A tryptophan sits on a strand of this target, the PadR N-terminal domain-containing transcription regulator from Leptolinea sp., offering a broad aromatic face and a hydrogen bond donor. Tyrosines, arginines and prolines lie in the surrounding helices, strands and loops.

Target: MPRHGRGWAMGHDRADASRHSPITGLLLEPALLILINEKPRHGYLLLTEIISLGLSTVHPSVVYRILRDMEMLNWIQSEWEPDETQGPPRRIYRVTELGRQVVNNWVIEFEKIQELLNTLRTKTESTEI

The starting design, a 79-residue minibinder: SFKEAIDYLAFRFFNQMEYIVEKNGEDALEDLEENFQEFVDKLKKIYENASEDEKKYLEEQFKLMVEDYEDHKEELLSQ

In silico complex, binder last:
């Protein structure tokens, strides 16, 4: 099902909202999952914390899309807080056991990425003769 | 800041979309469209009082919001 017939290169891929830095886009999903793994969180708290981490160019709709994708993958689950008779309740996200495993895999991957980044930085220092 | 205020309004709008579909299921279309119109009206009032730089920012964000709204609505109603 093509969601846009005119997607050119990118269409409605939610990762595209992070184009200010390609690395920022790659980190958004693991950052959200890690935050939810620390404790249950509602979506607005996740948005503000992502901005605190320096991922501030992320549109709110991208965050919701990623959370929905992670829920479809069963990495997280959500529930609505009980109706308080005010405006709409807040949606609370919690990590699943599968999601915790995904977080553990990311920790391993971050160690590899850190080593790679150190190596690449060293190569740029060597070329500044 | 103006950007933070617009981000918050957009977040609340998408949160409301999710809730409308949760409550109304396949019958949510009219409520989603009404909720979107209310959001647009709120943004219009903000736009009328905004500085030139703020107007430019809001115009850019609104185009993205319309596209995101249409896609998100379609996704929520298709399942």
């Amino acid at each position: 099902m093509p969601r846009h017939g005119r997607g050119w290169a990118m269409g409605h891929d939610r990762a595209d909202a992070s184009r200010h830095s390609p690395i920022t886009g790659l980190l958004l999903e693991p950052a959200l999952l890690i935050l939810i793994n620390e404790k249950p969180r509602h979506g607005y708290l996740l948005l503000t914390e992502i901005i605190s981490l320096g991922l501030s160019t992320v549109h709110p709709s991208v965050v919701y899309r990623i959370l929905r994708d992670m829920e479809m993958l069963n990495w997280i689950q959500s529930e609505w807080e009980p109706d308080e008779t005010q405006g709409p309740p807040r949606r609370i996200y919690r990590v699943t056991e599968l999601g915790r495993q995904v977080v553990n895999n990311w920790v391993i991957e971050f160690e590899k990425i850190q080593e790679l980044l150190n190596t690449l930085r060293t190569k740029t220092e060597s070329t500044e003769i | 800041s103006f950007k933070e205020a617009i981000d918050y309004l957009a977040f609340r709008f998408f949160n409301q979309m999710e809730y409308i579909v949760e409550k109304n299921g396949e019958d949510a279309l009219e409520d989603l469209e009404e909720n979107f119109q209310e959001f647009v009206d709120k943004l219009k009032k903000i736009y009328e009082n905004a500085s030139e730089d703020e107007k430019k920012y809001l115009e850019e964000q609104f185009k993205l919001m319309v596209e995101d709204y249409e896609d998100h609505k379609e996704e929520l109603l298709s399942q």

All structures and outcomes here were computed, with no experiment behind them. Each mutant made its swaps in the binder and was compared with the reference, the best design so far. At first that was the starting design, which had no reliable modelled pose.

## Mutant 1: Tyr8 and Glu67

This mutant took tyrosine 8 to valine in helix 1 and glutamate 67 to threonine in helix 3. Predicted affinity held about level. Trimming a ring and removing a charge left the pose unresolved, and neither swap was kept.

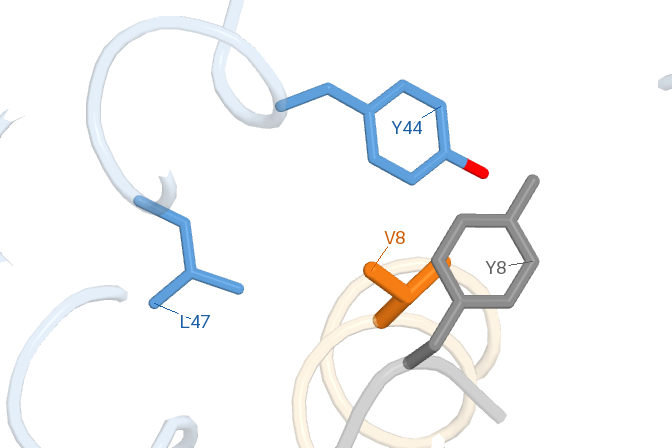
Tyrosine 8 to valine near target Tyr44 and Leu47, with the old side chain gray, the new one orange and target residues blue. Dashes in these pictures mark polar contacts in a single prediction; a bond that most other predictions lack is treated as absent in the text.

## Mutant 2: Asn15 and Asp68

When asparagine 15 to tyrosine (helix 1) and aspartate 68 to asparagine (helix 3) were introduced, predicted binding weakened. The pair added a ring and neutralized an acid, but without a dependable pose the cause was unclear. Both were dropped.

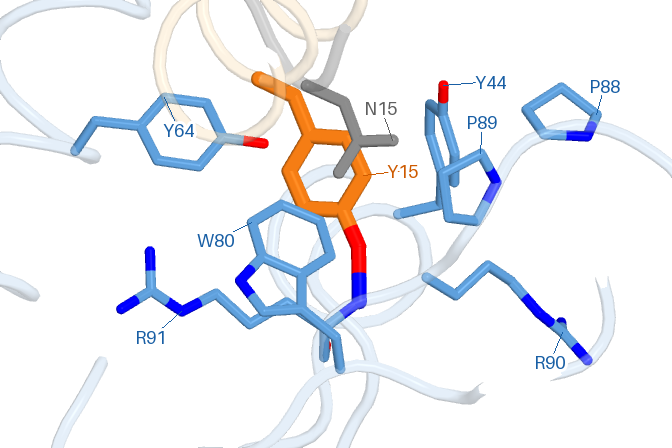
Asparagine 15 to tyrosine, with target Tyr64, Trp80 and Pro89.

## Mutant 3: Glu18 and Glu67

With glutamate 18 to lysine (helix 1) and glutamate 67 to aspartate, the model showed looser binding. One charge was reversed and another drawn closer to the backbone. No trustworthy contacts explained the decline, and the reference stood.

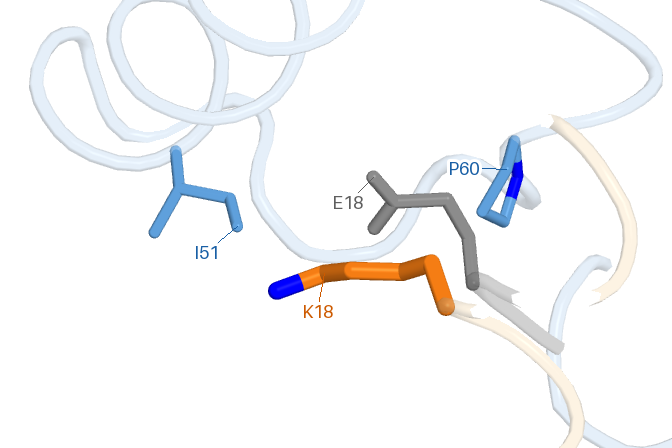
Glutamate 18 to lysine near target Ile51 and Pro60, with the old binder laid onto the new pose.

## Mutant 4: Tyr8 and Leu76

For predicted binding, tyrosine 8 to aspartate with leucine 76 to valine (helix 3) was inconsequential. Asp8 did settle against target Tyr44, while Val76 found no lasting partner. Neither was carried forward.

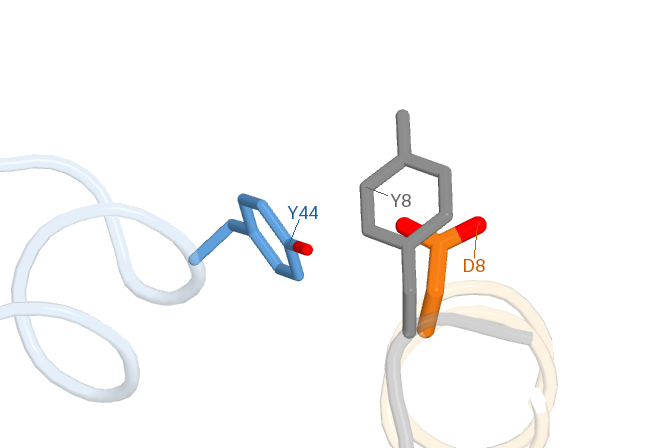
Tyrosine 8 to aspartate beside target Tyr44.

## Mutant 5: Glu18 and Leu76

Next came glutamate 18 to tryptophan and leucine 76 to arginine, with a predicted loss of affinity. The pose stayed uncertain, so the bulky ring and the new positive charge could not be judged structurally. Both were discarded.

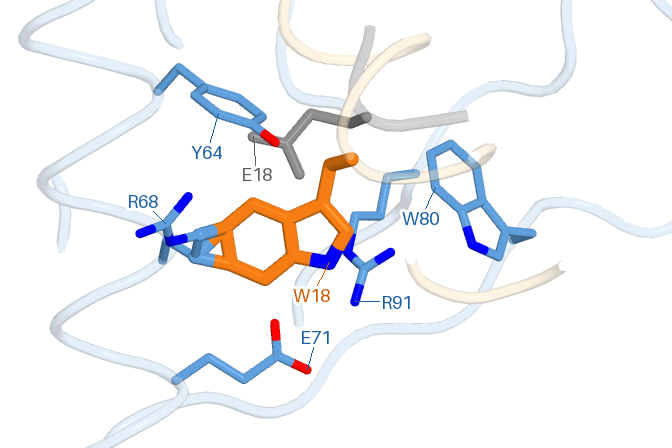
Glutamate 18 to tryptophan, with target Tyr64, Trp80 and Arg91.

## Mutant 6: Phe14 and Asp71

With phenylalanine 14 to tyrosine (helix 1) and aspartate 71 to glutamate (helix 3), the modelled interaction gained greatly in strength. A defined pose emerged. Tyr14 lay against target Ser61 and Tyr64 and hydrogen-bonded to the serine, while Glu71 formed a salt bridge with target Arg68. The added hydroxyl and the longer acid could each have helped. This became the reference.

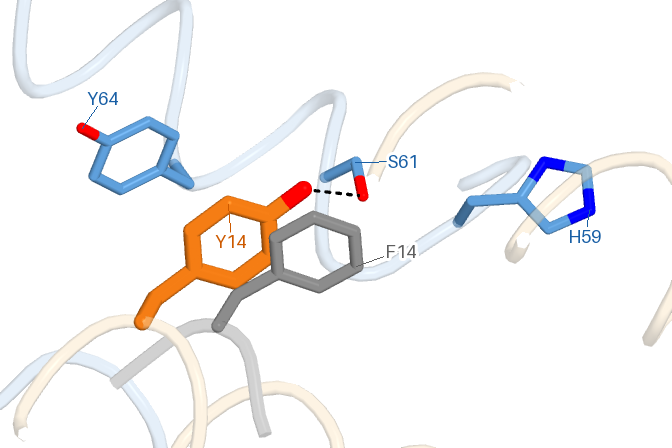
Phenylalanine 14 to tyrosine, with target His59, Ser61 and Tyr64.

## Mutant 7: Gln16 and Glu22

This mutant took glutamine 16 to serine and glutamate 22 to asparagine, both in helix 1. Predicted affinity fell sharply. Position 16 only grazed target Pro88 either way. Glu22 had packed against and hydrogen-bonded to target Trp80 and paired with Arg91, whereas the shorter, neutral Asn22 merely brushed them. Binder Phe11 also lost packing, and new polar contacts elsewhere apparently could not compensate. The reference stayed.

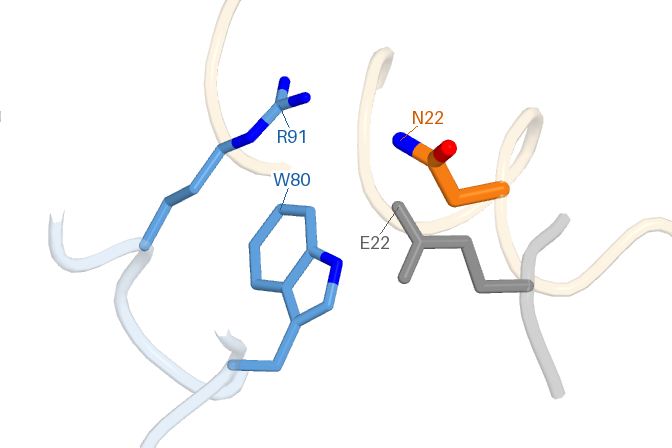
Glutamate 22 to asparagine beside target Trp80 and Arg91.

## Mutant 8: Phe11 and Glu18

When phenylalanine 11 to isoleucine (helix 1) and glutamate 18 to glutamine went in, predicted binding weakened. Phe11 had covered target Gly43, Tyr44, Leu47, Pro60 and Val63; the branched Ile11 reached Tyr44, Pro60 and Tyr64. Neutral Gln18 still touched target Trp80 and Arg91 but lost glutamate's salt bridge to Arg91 and hydrogen bond to Tyr64. Either swap could have been responsible, and neither was kept.

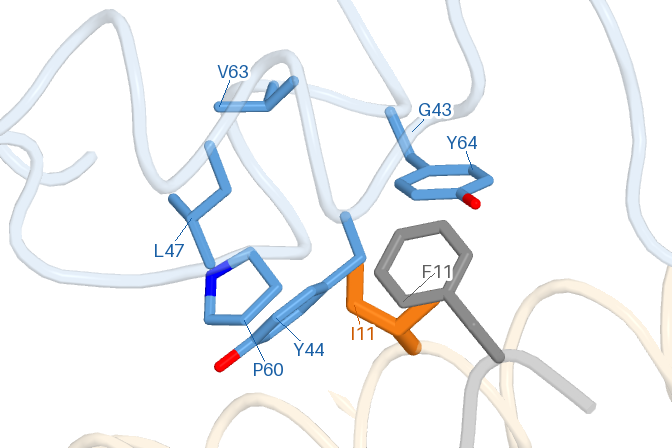
Phenylalanine 11 to isoleucine among target Tyr44, Leu47, Pro60 and Val63.

## Mutant 9: Asn15 and Glu18

With asparagine 15 to glycine and glutamate 18 to isoleucine, the model showed far looser binding and no reliable pose. Asn15 had only skimmed the target around Trp80, but glycine can destabilize a helix, and isoleucine cannot replace Glu18's polar bonds. The pair was dropped.

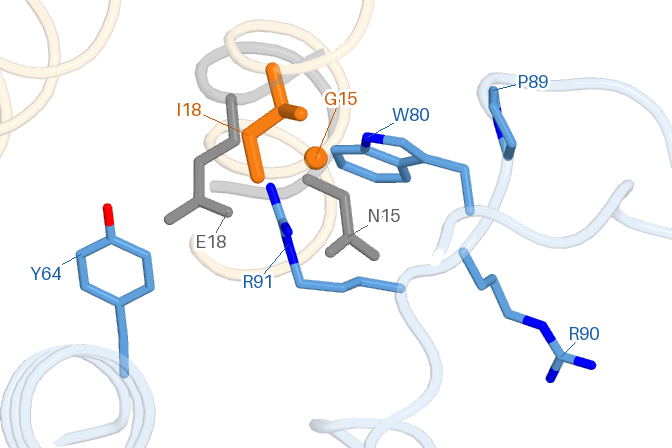
Asparagine 15 to glycine and glutamate 18 to isoleucine, laid onto the earlier design's pose near target Tyr64, Trp80 and Arg91.

## Mutant 10: Tyr8 and Leu64

For predicted binding, tyrosine 8 to isoleucine with leucine 64 to phenylalanine (helix 3) was very harmful. Position 8 still met target Tyr44. Leu64 had nestled against target His59, Ser61 and Arg65, but Phe64 retained only His59. The pose shifted, and binder Phe11 left target Pro60 and Val63. The ring may have been too bulky, and the reference stood.

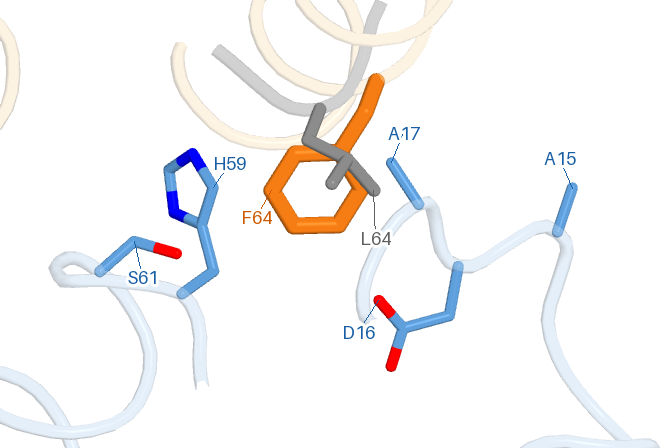
Leucine 64 to phenylalanine near target His59 and Ser61, with the old binder laid onto the new pose.

## Mutant 11: Tyr14 and Tyr19

Next came tyrosine 14 to phenylalanine and tyrosine 19 to phenylalanine (helix 1), with a large predicted loss of affinity. The pose became unreliable. Tyr14 had hydrogen-bonded to target Ser61, while Tyr19 had rested on Trp80 and Pro89. That points toward Tyr14's hydroxyl, although both hydroxyls went together. Both tyrosines stayed.

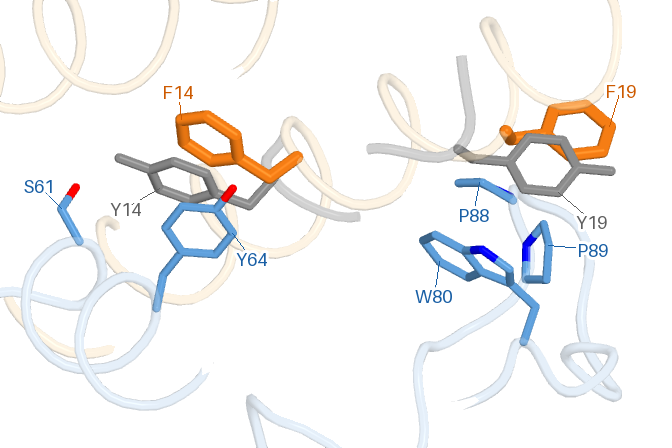
Tyrosines 14 and 19 to phenylalanine, laid onto the earlier design's pose near target Ser61, Tyr64, Trp80 and Pro89.

## Mutant 12: Arg12 and Glu18

With arginine 12 to glutamine (helix 1) and glutamate 18 to aspartate, the modelled interaction gained strength. Gln12 gave up arginine's faint touch on target Pro88. Asp18 preserved glutamate's contacts with target Tyr64, Trp80 and Arg91. Binder Gln61 gained a hydrogen bond to target Ser61's backbone, while binder Glu75 lost its salt bridge to target Arg68. The contacts did not clearly explain the gain, though removing a positive charge might suit this arginine-rich site. This became the reference.

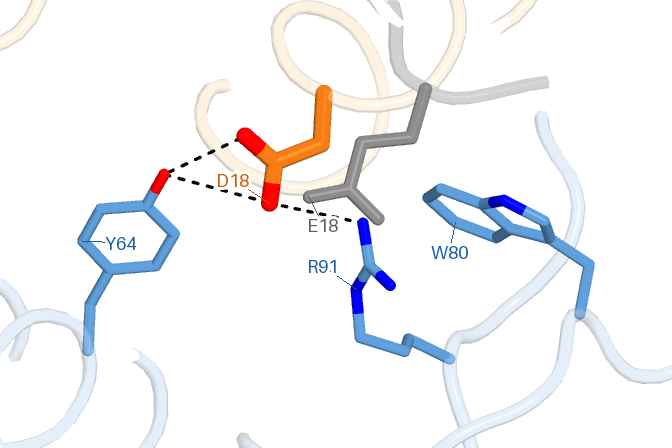
Glutamate 18 to aspartate among target Tyr64, Trp80 and Arg91.

## Mutant 13: Ala10 and Glu22

This mutant took alanine 10 to methionine (helix 1) and glutamate 22 to aspartate. Predicted affinity worsened. Met10 touched target Pro60, as alanine had. Asp22 kept the polar bonds to target Trp80 and Arg91 but no longer packed against the tryptophan, and neither did binder Asn15. Glutamate's length may therefore matter here. Neither swap was kept.

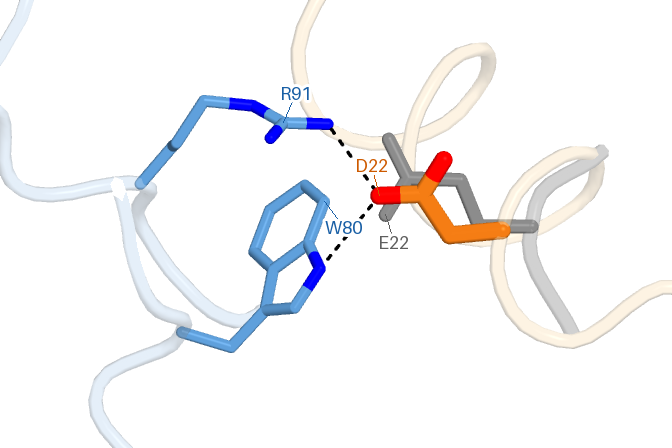
Glutamate 22 to aspartate beside target Trp80 and Arg91.

## Mutant 14: Tyr14 and Met17

When tyrosine 14 to glutamine and methionine 17 to phenylalanine (helix 1) were introduced, predicted binding weakened greatly. Gln14 stayed against target Tyr64, adding a backbone hydrogen bond, but lost Ser61 altogether. Phe17 lacked even methionine's light touch on Tyr64. A flexible amide was probably a poor substitute for a hydroxyl on a rigid ring. The reference stayed.

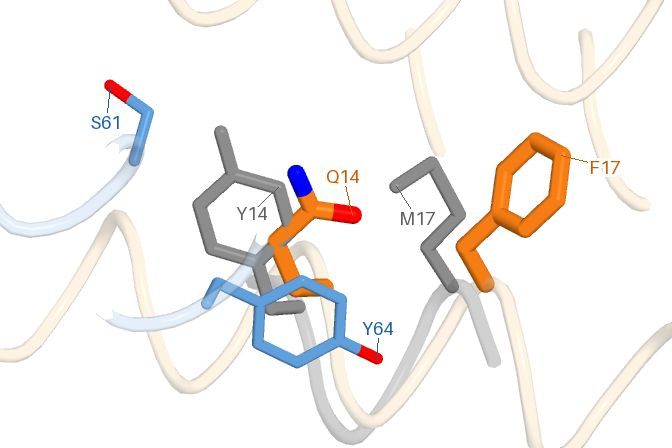
Tyrosine 14 to glutamine and methionine 17 to phenylalanine near target Ser61 and Tyr64.

## Mutant 15: Leu64 and Asp68

With leucine 64 to aspartate and aspartate 68 to isoleucine, the model showed steady binding. Asp64 traded much of leucine's packing for hydrogen bonds to target His59 and Ser61. Ile68 traded a salt bridge with target Arg65 for packing against Ser61, Tyr64 and Arg65. Binder Tyr14 lost its hydrogen bond to Ser61, so that bond was dispensable here, perhaps because Asp64 supplied another. The pair was not adopted.

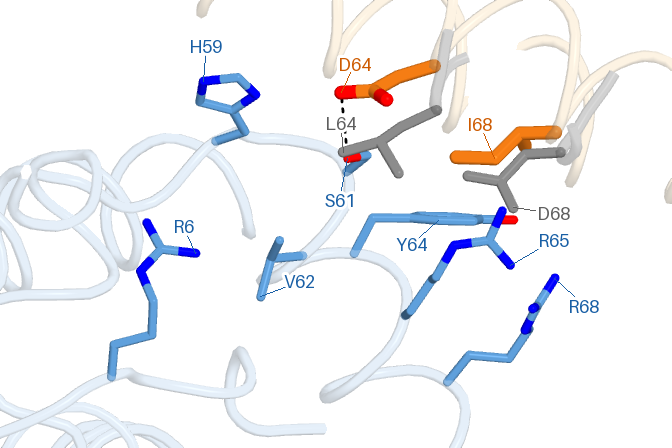
Leucine 64 to aspartate and aspartate 68 to isoleucine near target His59, Ser61, Tyr64 and Arg65.

## Mutant 16: Phe11 and Gln61

For predicted binding, phenylalanine 11 to methionine with glutamine 61 to asparagine (helix 3) made little difference. Flexible Met11 covered the ring's patch except for target Val63. The shorter Asn61 still met target His59 and Pro60 but lost its hydrogen bonds to Ser61. New bonds from binder Asn15 to the backbone of target Pro89 and Arg91 may have compensated. The reference stood.

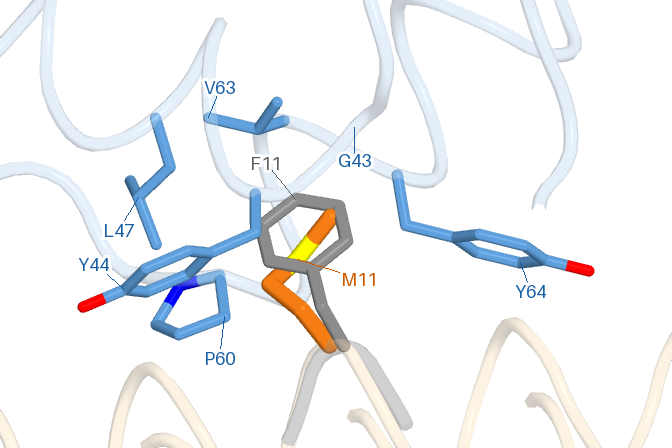
Phenylalanine 11 to methionine among target Gly43, Tyr44, Leu47 and Pro60.

## What this target wants

The best design was mutant 12, carrying Gln12, Tyr14, Asp18 and Glu71. It had a confidently modelled interface and far better predicted binding than the start.

Final design: SFKEAIDYLAFQFYNQMDYIVEKNGEDALEDLEENFQEFVDKLKKIYENASEDEKKYLEEQFKLMVEDYEEHKEELLSQ

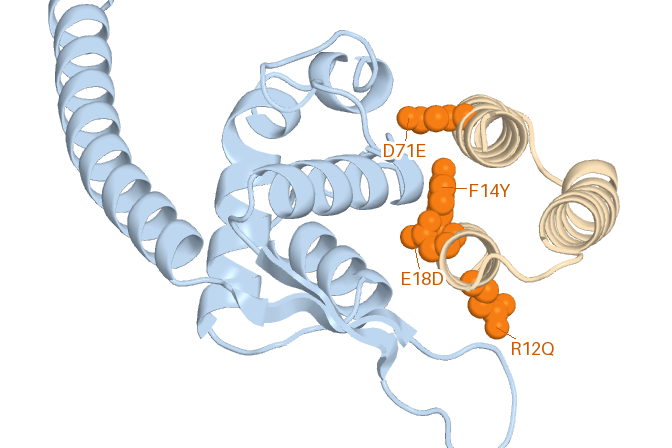
The final complex, with the target pale blue, the binder pale orange and side chains that differ from the start as orange spheres.

Every swap was tested in a pair, so preferences at single positions remain inferences. On binder helix 1, the predictions favored phenylalanine or methionine at 11, over the patch around target Tyr44, Leu47 and Pro60, and tyrosine at 14, against target Ser61 and Tyr64. Around target Trp80 and Arg91, they favored an acid at 18, tyrosine at 19 and glutamate at 22.

On helix 3, they favored modestly sized side chains at 61 and 64 facing target His59 and Ser61, and acids at 67, 68 and 71 facing target Arg65 and Arg68. Isoleucine at 68 was tolerated alongside aspartate at 64.

The predictions argued against replacing Tyr14, removing the charge at 18, shortening or neutralizing Glu22, and introducing isoleucine at 11, glycine at 15 or phenylalanine at 64.